# Fitting a minibinder to a four-helix bundle

The target is a bacterial four-helix bundle protein, possibly one domain of a longer chain. The site considered here combines its N-terminal stretch with helical surface from its C-terminal half. All structures and binding outcomes below are computed predictions, and none has been measured.

Target sequence: MDHKELKVWKNAIDSVTEIYKISSAFPKTEIYGLTEQLRRAAVSVPSNIAEGAARGSDKEFIHFLYISLGSLAEAETQIIIAKRLGYLGDNKEILNSLQTIRKMLTGLIKYLKNK

Starting binder: MKFTLEQLEEMLEDLEEDSDDDNFEGVKWIAVAADEEGRDFVVLSANTKEELRAIIRALIEAAR

Modelled complex:
């Protein structure tokens, strides 16, 4: 399956660009700390969707979708940490986007399990 | 923006399976339904679980 045809992948890509934008305002002391960790987690979300979509079975696709869910949860946690440290202003839009992606990932997994 | 009755019923079922405390403060409640091929999603959102439930139920009534 071509991952570029998946809405969840497209939304995940958009979330990465937004995370890079909001994390560019983090303190420079975080360049190799929270900033790096958050960006790595964010990139992993669409990367694992794409890897799973390229695999030859629904079972393998589901496996990589669960890995993407894990990376999504990590990114969400790190955004919440950044908010509590005072690095972010209004971050409701990015958290809403991540929640949408989570629901899409779980919906796709449910579809693949039941088809 | 069309929703089938089956999609709306799926959204409601998934919403009721969610914990009342799943969402971080200020994050919207979101319901999705996949299309038949799992490529696209139909998305609804609201500020509270109760509001989202009411929206989905109203759409179900309208689809009958």

The binder has 64 residues and begins without a reliably modelled position on the target. Every swap is made in the binder.

## Variant 1

Problem: What do K28→H in a loop and V32→W in the first strand do?

Solution: The variant is inferior by the score and is dropped. Both swaps introduce rings, but the binder still has no dependable placement, so contacts cannot explain the decline.

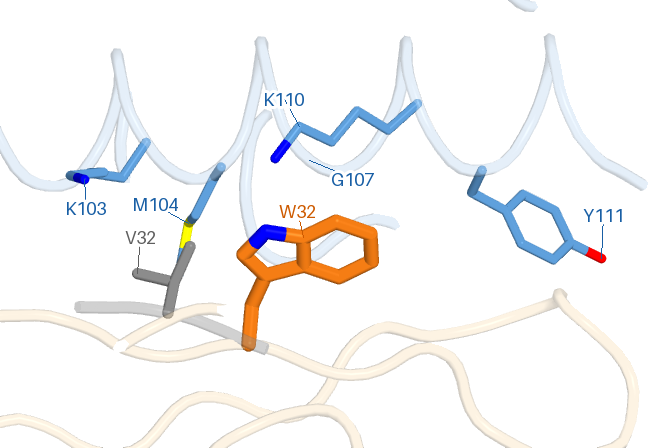
V32→W near target K103, M104 and Y111, with the old side chain gray, the new one orange and target residues blue. Only one of the repeated predictions is pictured each time, with dashes for its possible hydrogen bonds; some don't hold up in repeat predictions, and the text doesn't count them.

## Variant 2

Problem: How does the binder fare with two loop swaps, V27→A and E37→D?

Solution: It is predicted to bind more weakly, so the start stays. Both side chains get shorter, but with the docking uncertain, neither can be singled out.

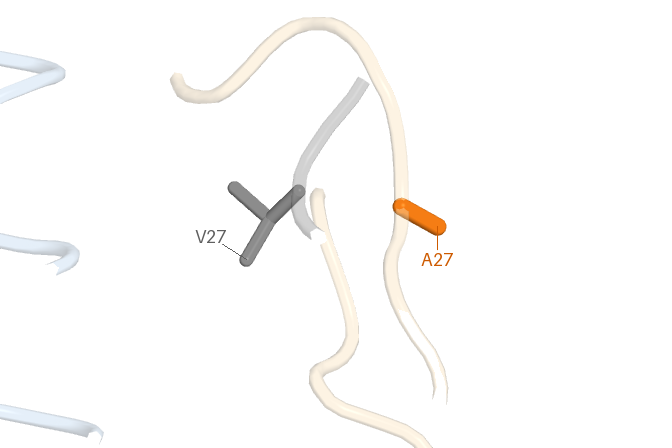
V27→A, with the old binder laid onto the new pose and no target residue near enough to draw.

## Variant 3

Problem: What follows from D14→E in the first helix and D40→Y in a loop?

Solution: The pair scores below the start and is discarded. One acid lengthens and another becomes aromatic, with no trustworthy contacts to interpret.

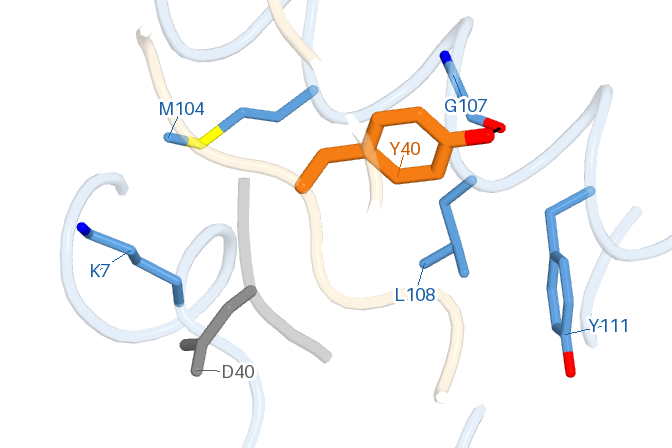
D40→Y with target K7, M104, L108 and Y111.

## Variant 4

Problem: What does the loop swap V27→S do alone?

Solution: Predicted binding weakens, and valine stays. Replacing a branched hydrocarbon with a small polar group may remove useful nonpolar surface, though no settled pose confirms this.

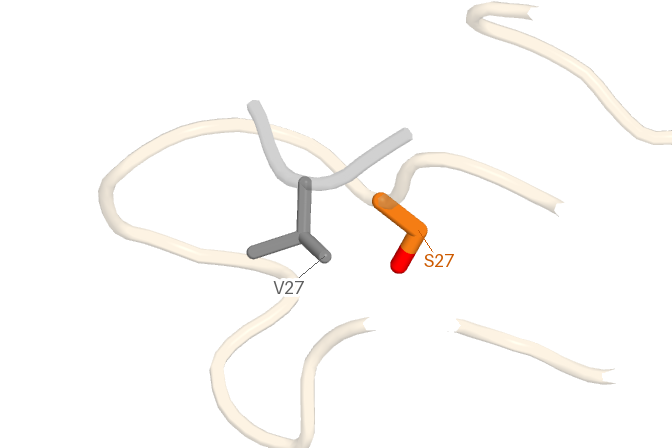
V27→S, with the old binder laid onto the new pose and no target residue close enough to show.

## Variant 5

Problem: What happens with R39→V in a loop and F41→W in the second strand?

Solution: The score is about level, so neither is kept. Contacts do emerge where none were reliable before. W41 lies against target M104, G107 and L108, and its backbone hydrogen-bonds to target K7, while V39 only grazes target E5, L6 and K7.

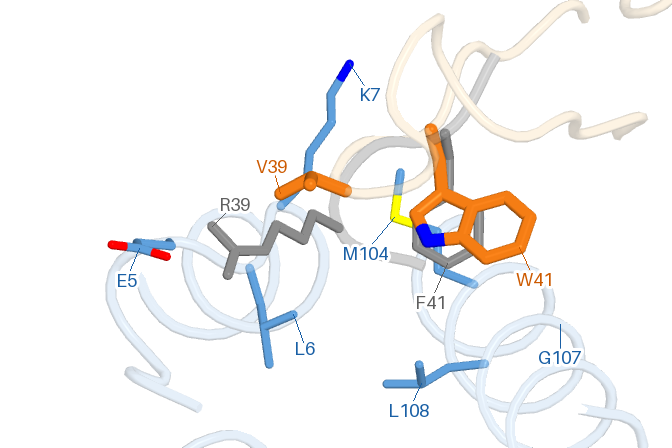
F41→W and R39→V among target E5, L6, K7, M104, G107 and L108.

## Variant 6

Problem: How do the loop swaps V27→T and R39→Y perform together?

Solution: This variant is inferior to the start by the score and is set aside. Each swap adds a hydroxyl, but the binder's placement remains too uncertain to assign partners.

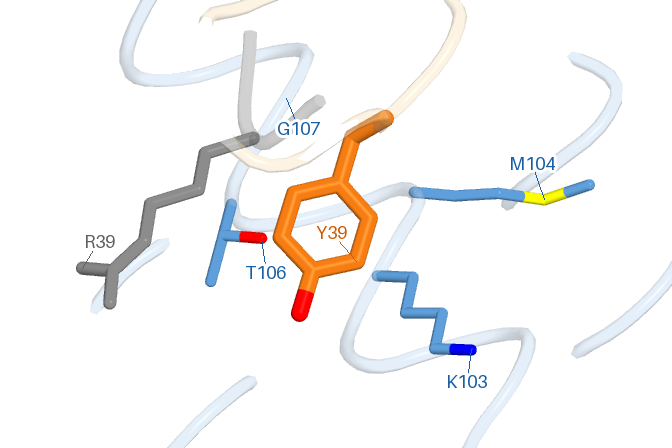
R39→Y near target K103, M104, T106 and G107, with the old binder laid onto the new pose.

## Variant 7

Problem: What comes of V32→D and V43→T, one in each strand?

Solution: The model expects weaker binding, and both valines remain. Aspartate is a poor strand former and both swaps add polarity, either of which might matter, but no reliable contacts settle it.

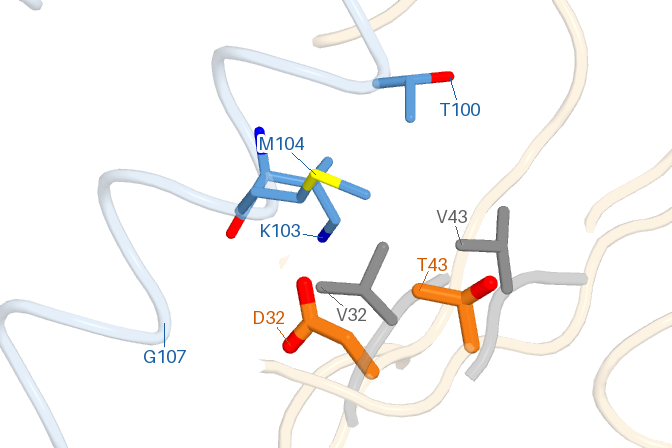
V32→D and V43→T beside target T100, K103, M104 and G107.

## Variant 8

Problem: What is the effect of E37→H in a loop?

Solution: Predicted binding hardly moves, so the start is retained. The glutamate had no assignable partner, and the histidine merely brushes target Y111.

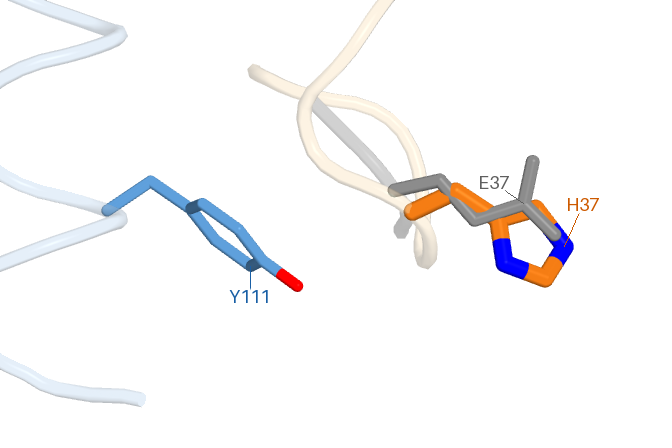
E37→H next to target Y111.

## Variant 9

Problem: What do D18→N and K28→E do in the loops?

Solution: The score falls, and the pair is dropped. One charge is removed and another reversed, but without a credible docking their effects cannot be explained.

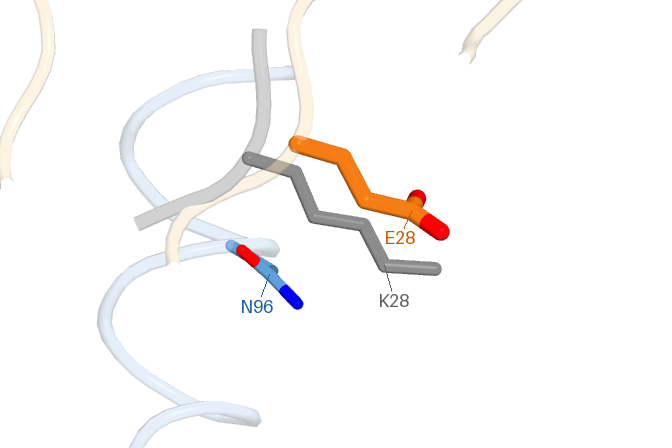
K28→E next to target N96.

## Variant 10

Problem: How do the neighbouring loop swaps N23→S and F24→Y fare?

Solution: They roughly tie with the start and are not adopted. Both are conservative changes, and neither residue gains a dependable contact.

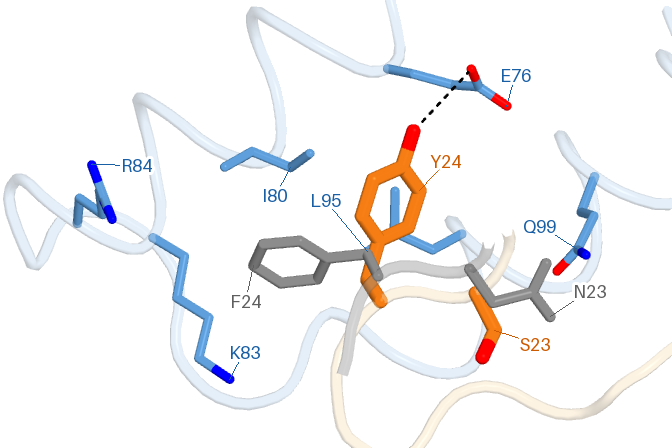
F24→Y and N23→S near target E76, I80, K83 and R84.

## Variant 11

Problem: What results from D14→Y in the first helix and I30→G in the first strand?

Solution: Binding is predicted to be weaker, leaving the start in place. Glycine may loosen the strand, but the placement is unresolved and either swap could be responsible.

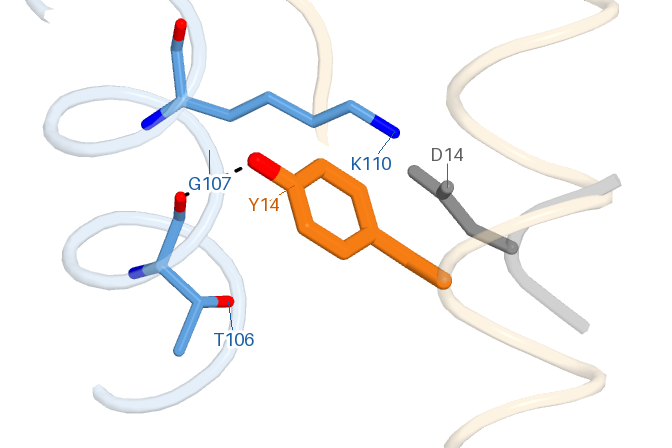
D14→Y beside target T106, G107 and K110.

## Variant 12

Problem: What does the loop swap R39→Y do alone?

Solution: The modelled interface improves greatly, making this the best design so far. Where arginine had no reliable contacts, tyrosine nestles against target M1, L6 and Y111 and hydrogen-bonds to target K115.

An aromatic ring with a polar tip plausibly suits this mixed surface better than a positive charge does. Variant 6 differs only by V27→T, which suggests that threonine there cancels the benefit.

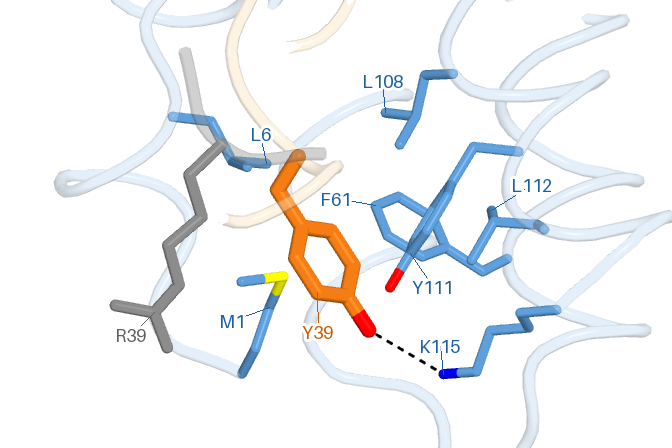
R39→Y among target M1, L6, Y111 and K115.

## Variant 13

Problem: With Y39 in place, what do V32→A in the first strand and E37→N in a loop do?

Solution: The variant is predicted to bind more tightly, and both swaps carry forward. V32 rested on target K103, whereas A32 meets both K103 and M104. E37 only skimmed target Y111, but N37 hydrogen-bonds to it through the backbone.

Elsewhere, binder D14 moves its salt bridge from target K103 to K110, and binder E10 and V27 gain packing on target K110 and Q99, respectively. Binder E17 loses its salt bridge to target K110, and binder D40 its hydrogen bond to the target K7 backbone. A smaller side chain may let the strand sit closer, but neither swap is tested alone.

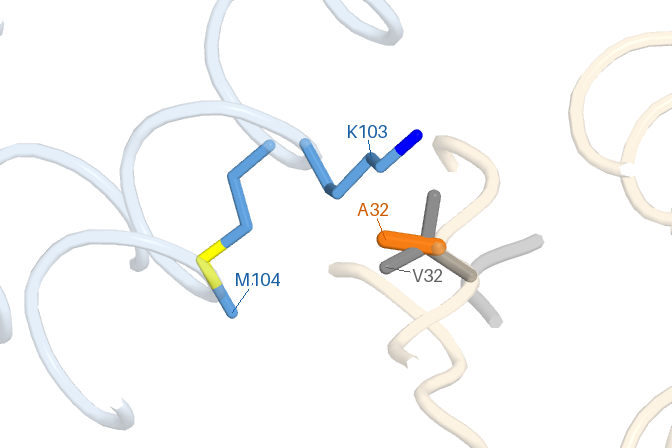
V32→A against target K103 and M104.

## Variant 14

Problem: What happens with E25→Y in a loop and V43→W in the second strand?

Solution: The modelled interface deteriorates sharply, and the pair is rejected. Binder E25 had packed against target K83 and L95 and formed a salt bridge with K83, while V43 lightly met target T100 and M104. Now the binder has no reliable placement. Lost charge pairing or crowding by tryptophan could be the cause.

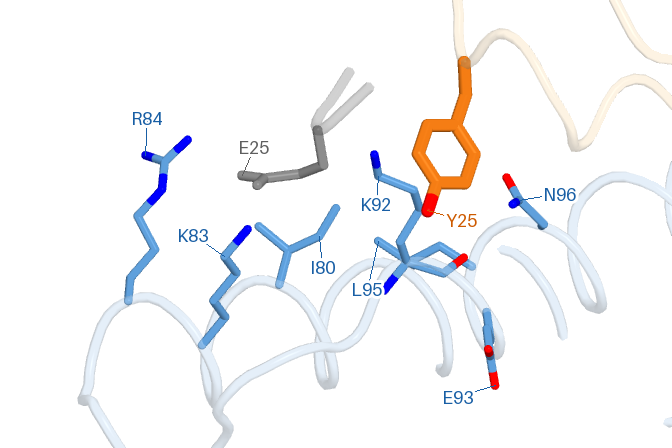
E25→Y near target K83, R84 and L95, with the variant laid onto the earlier design's pose.

## Variant 15

Problem: How do F24→D and G26→L, both in a loop, affect the design?

Solution: Predicted binding is far weaker, so variant 13 stands. Binder F24 had leaned on target I80 and G26 had grazed target K92, but the docking now becomes uncertain. Aspartate is a poor partner for isoleucine, and leucine may restrict a turn that glycine allows; either could contribute.

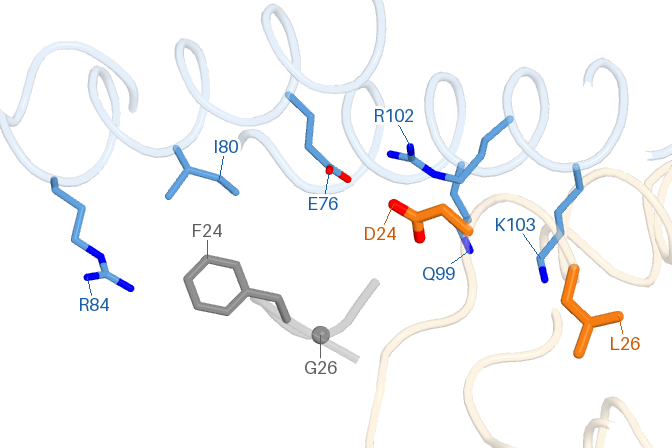
F24→D and G26→L near target E76, I80 and R84, with the variant laid onto the earlier design's pose.

## Variant 16

Problem: What follows from D18→Y in a loop and F41→M in the second strand?

Solution: The result is far inferior by the score and is discarded. Binder D18's salt bridge to target K103 gives way to a glancing tyrosine contact. F41 had covered target K7, M104, G107 and L108, while M41 reaches only M104 and G107.

The binder also shifts. Its D14 pairs with target K103 instead of K110, its E10 and E25 lose packing, and its Y39 regains target Y111 and K115. The lost charge and the lost ring are both plausible causes.

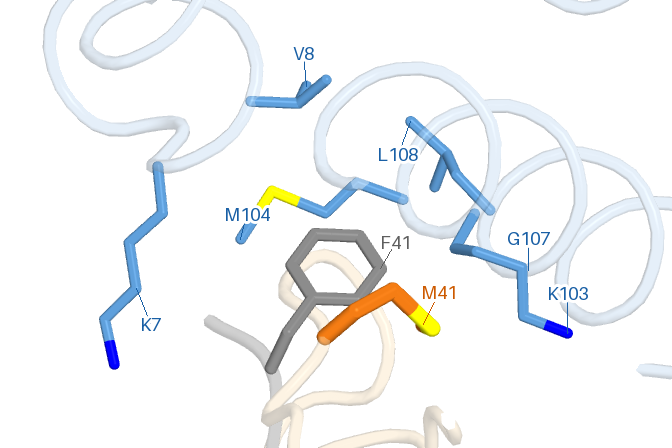
F41→M with target K7, M104, G107 and L108.

## Variant 17

Problem: What do A32→Y in the first strand and Y39→H in a loop do?

Solution: Predicted binding drops steeply, and neither swap is kept. Binder A32 had sat against target K103 and M104. Y39 had packed on target M1, E5 and L6, hydrogen-bonded to the target D2 backbone, and paired backbone to backbone with target K7.

The variant has no dependable pose. Tyrosine may be too bulky at 32, or histidine too short to replace the ring and hydroxyl at 39.

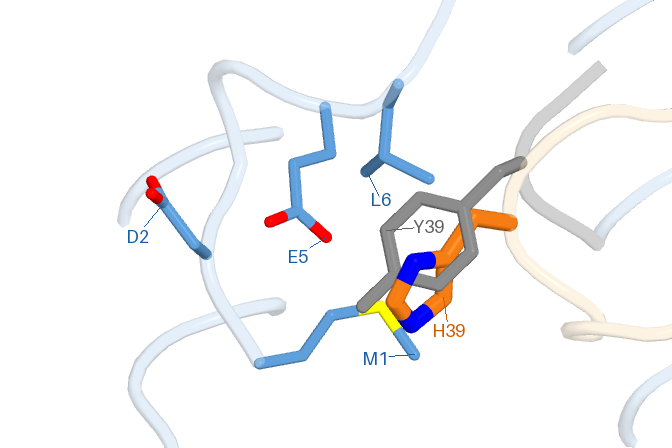
Y39→H near target M1, D2, E5 and L6.

## Variant 18

Problem: What comes of D21→E in a loop and A34→P in the first strand?

Solution: The variant is superior by the score and becomes the best design so far, with both swaps kept. Position 21 has no lasting target contact before or after. A34 had packed on target Y111, while P34 only skims G107 and Y111.

Binder E10 and A32 also lose packing on target K110 and M104, respectively, so the contacts do not explain the gain. Proline might stiffen the backbone helpfully, but that is speculation.

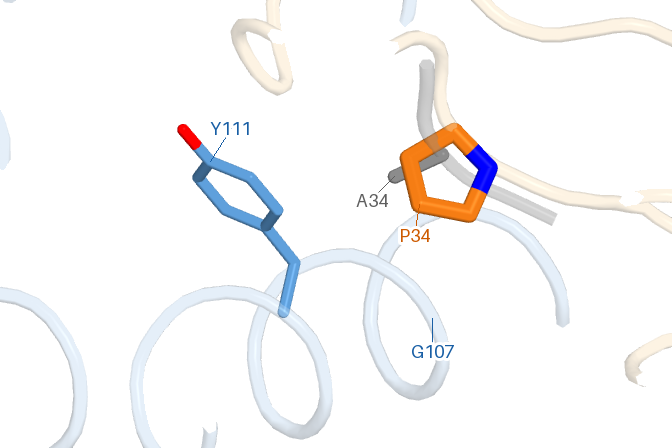
A34→P beside target G107 and Y111.

## Variant 19

Problem: What does the loop swap D40→E do?

Solution: Predicted binding is essentially unchanged, so aspartate stays. Its salt bridge to target K7 gives way to faint glutamate contacts with target E5 and K7. Meanwhile binder A32 packs on target M104, and P34 on target G107 and Y111, perhaps offsetting the loss.

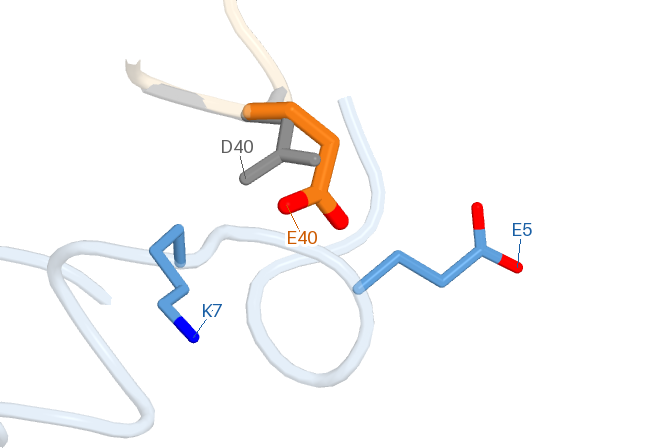
D40→E near target E5 and K7.

## The final design

Variant 18 is the best overall, carrying D21→E, V32→A, A34→P, E37→N and R39→Y. It is far superior to the start by the score, and its interface is modelled with confidence.

Final binder: MKFTLEQLEEMLEDLEEDSDEDNFEGVKWIAAAPDENGYDFVVLSANTKEELRAIIRALIEAAR

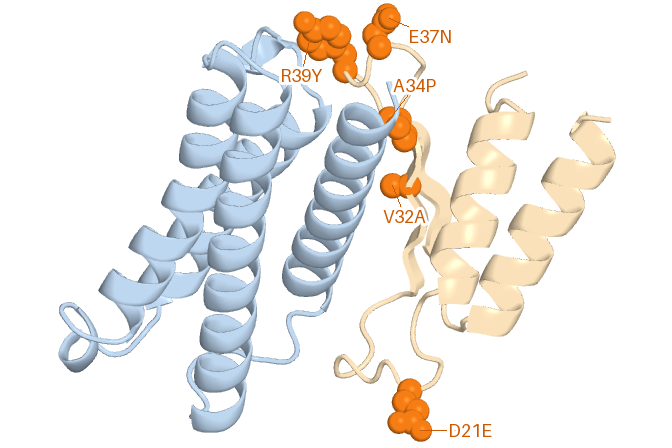
The final complex, with the target pale blue, the binder pale orange and side chains that differ from the start as orange spheres.

## What this target wants

The predictions favor two aromatic anchors on the binder. Tyrosine at 39, the only single swap to give a clear gain, lies on target M1, E5 and L6 and hydrogen-bonds to the target backbone. Phenylalanine at 41 covers target M104, G107 and L108. Both make backbone hydrogen bonds to target K7, while the binder backbone at 36 and 37 bonds to target Y111.

Along the helical face, the predictions favor modest nonpolar side chains. Binder V27 meets target L95 and Q99, and binder I30 spans target N96, Q99, T100 and K103. Binder A32 rests on target K103, V43 on target T100, and K28 adds packing and a backbone hydrogen bond at target N96.

Around these, binder acids answer the target's positive charges: E13 and D14 pair with target K110, D18 with target K103, E25 with target K83 and R84, and D40 with target K7, although that last bridge appears dispensable.

The predictions disfavor serine or threonine at binder position 27. They also argue against bulky rings at 32 or 43, losing the acids at 18 or 25, replacing F24 or G26, and giving up Y39 or the ring at 41. These latter cautions come from paired swaps, so the share belonging to each position remains uncertain.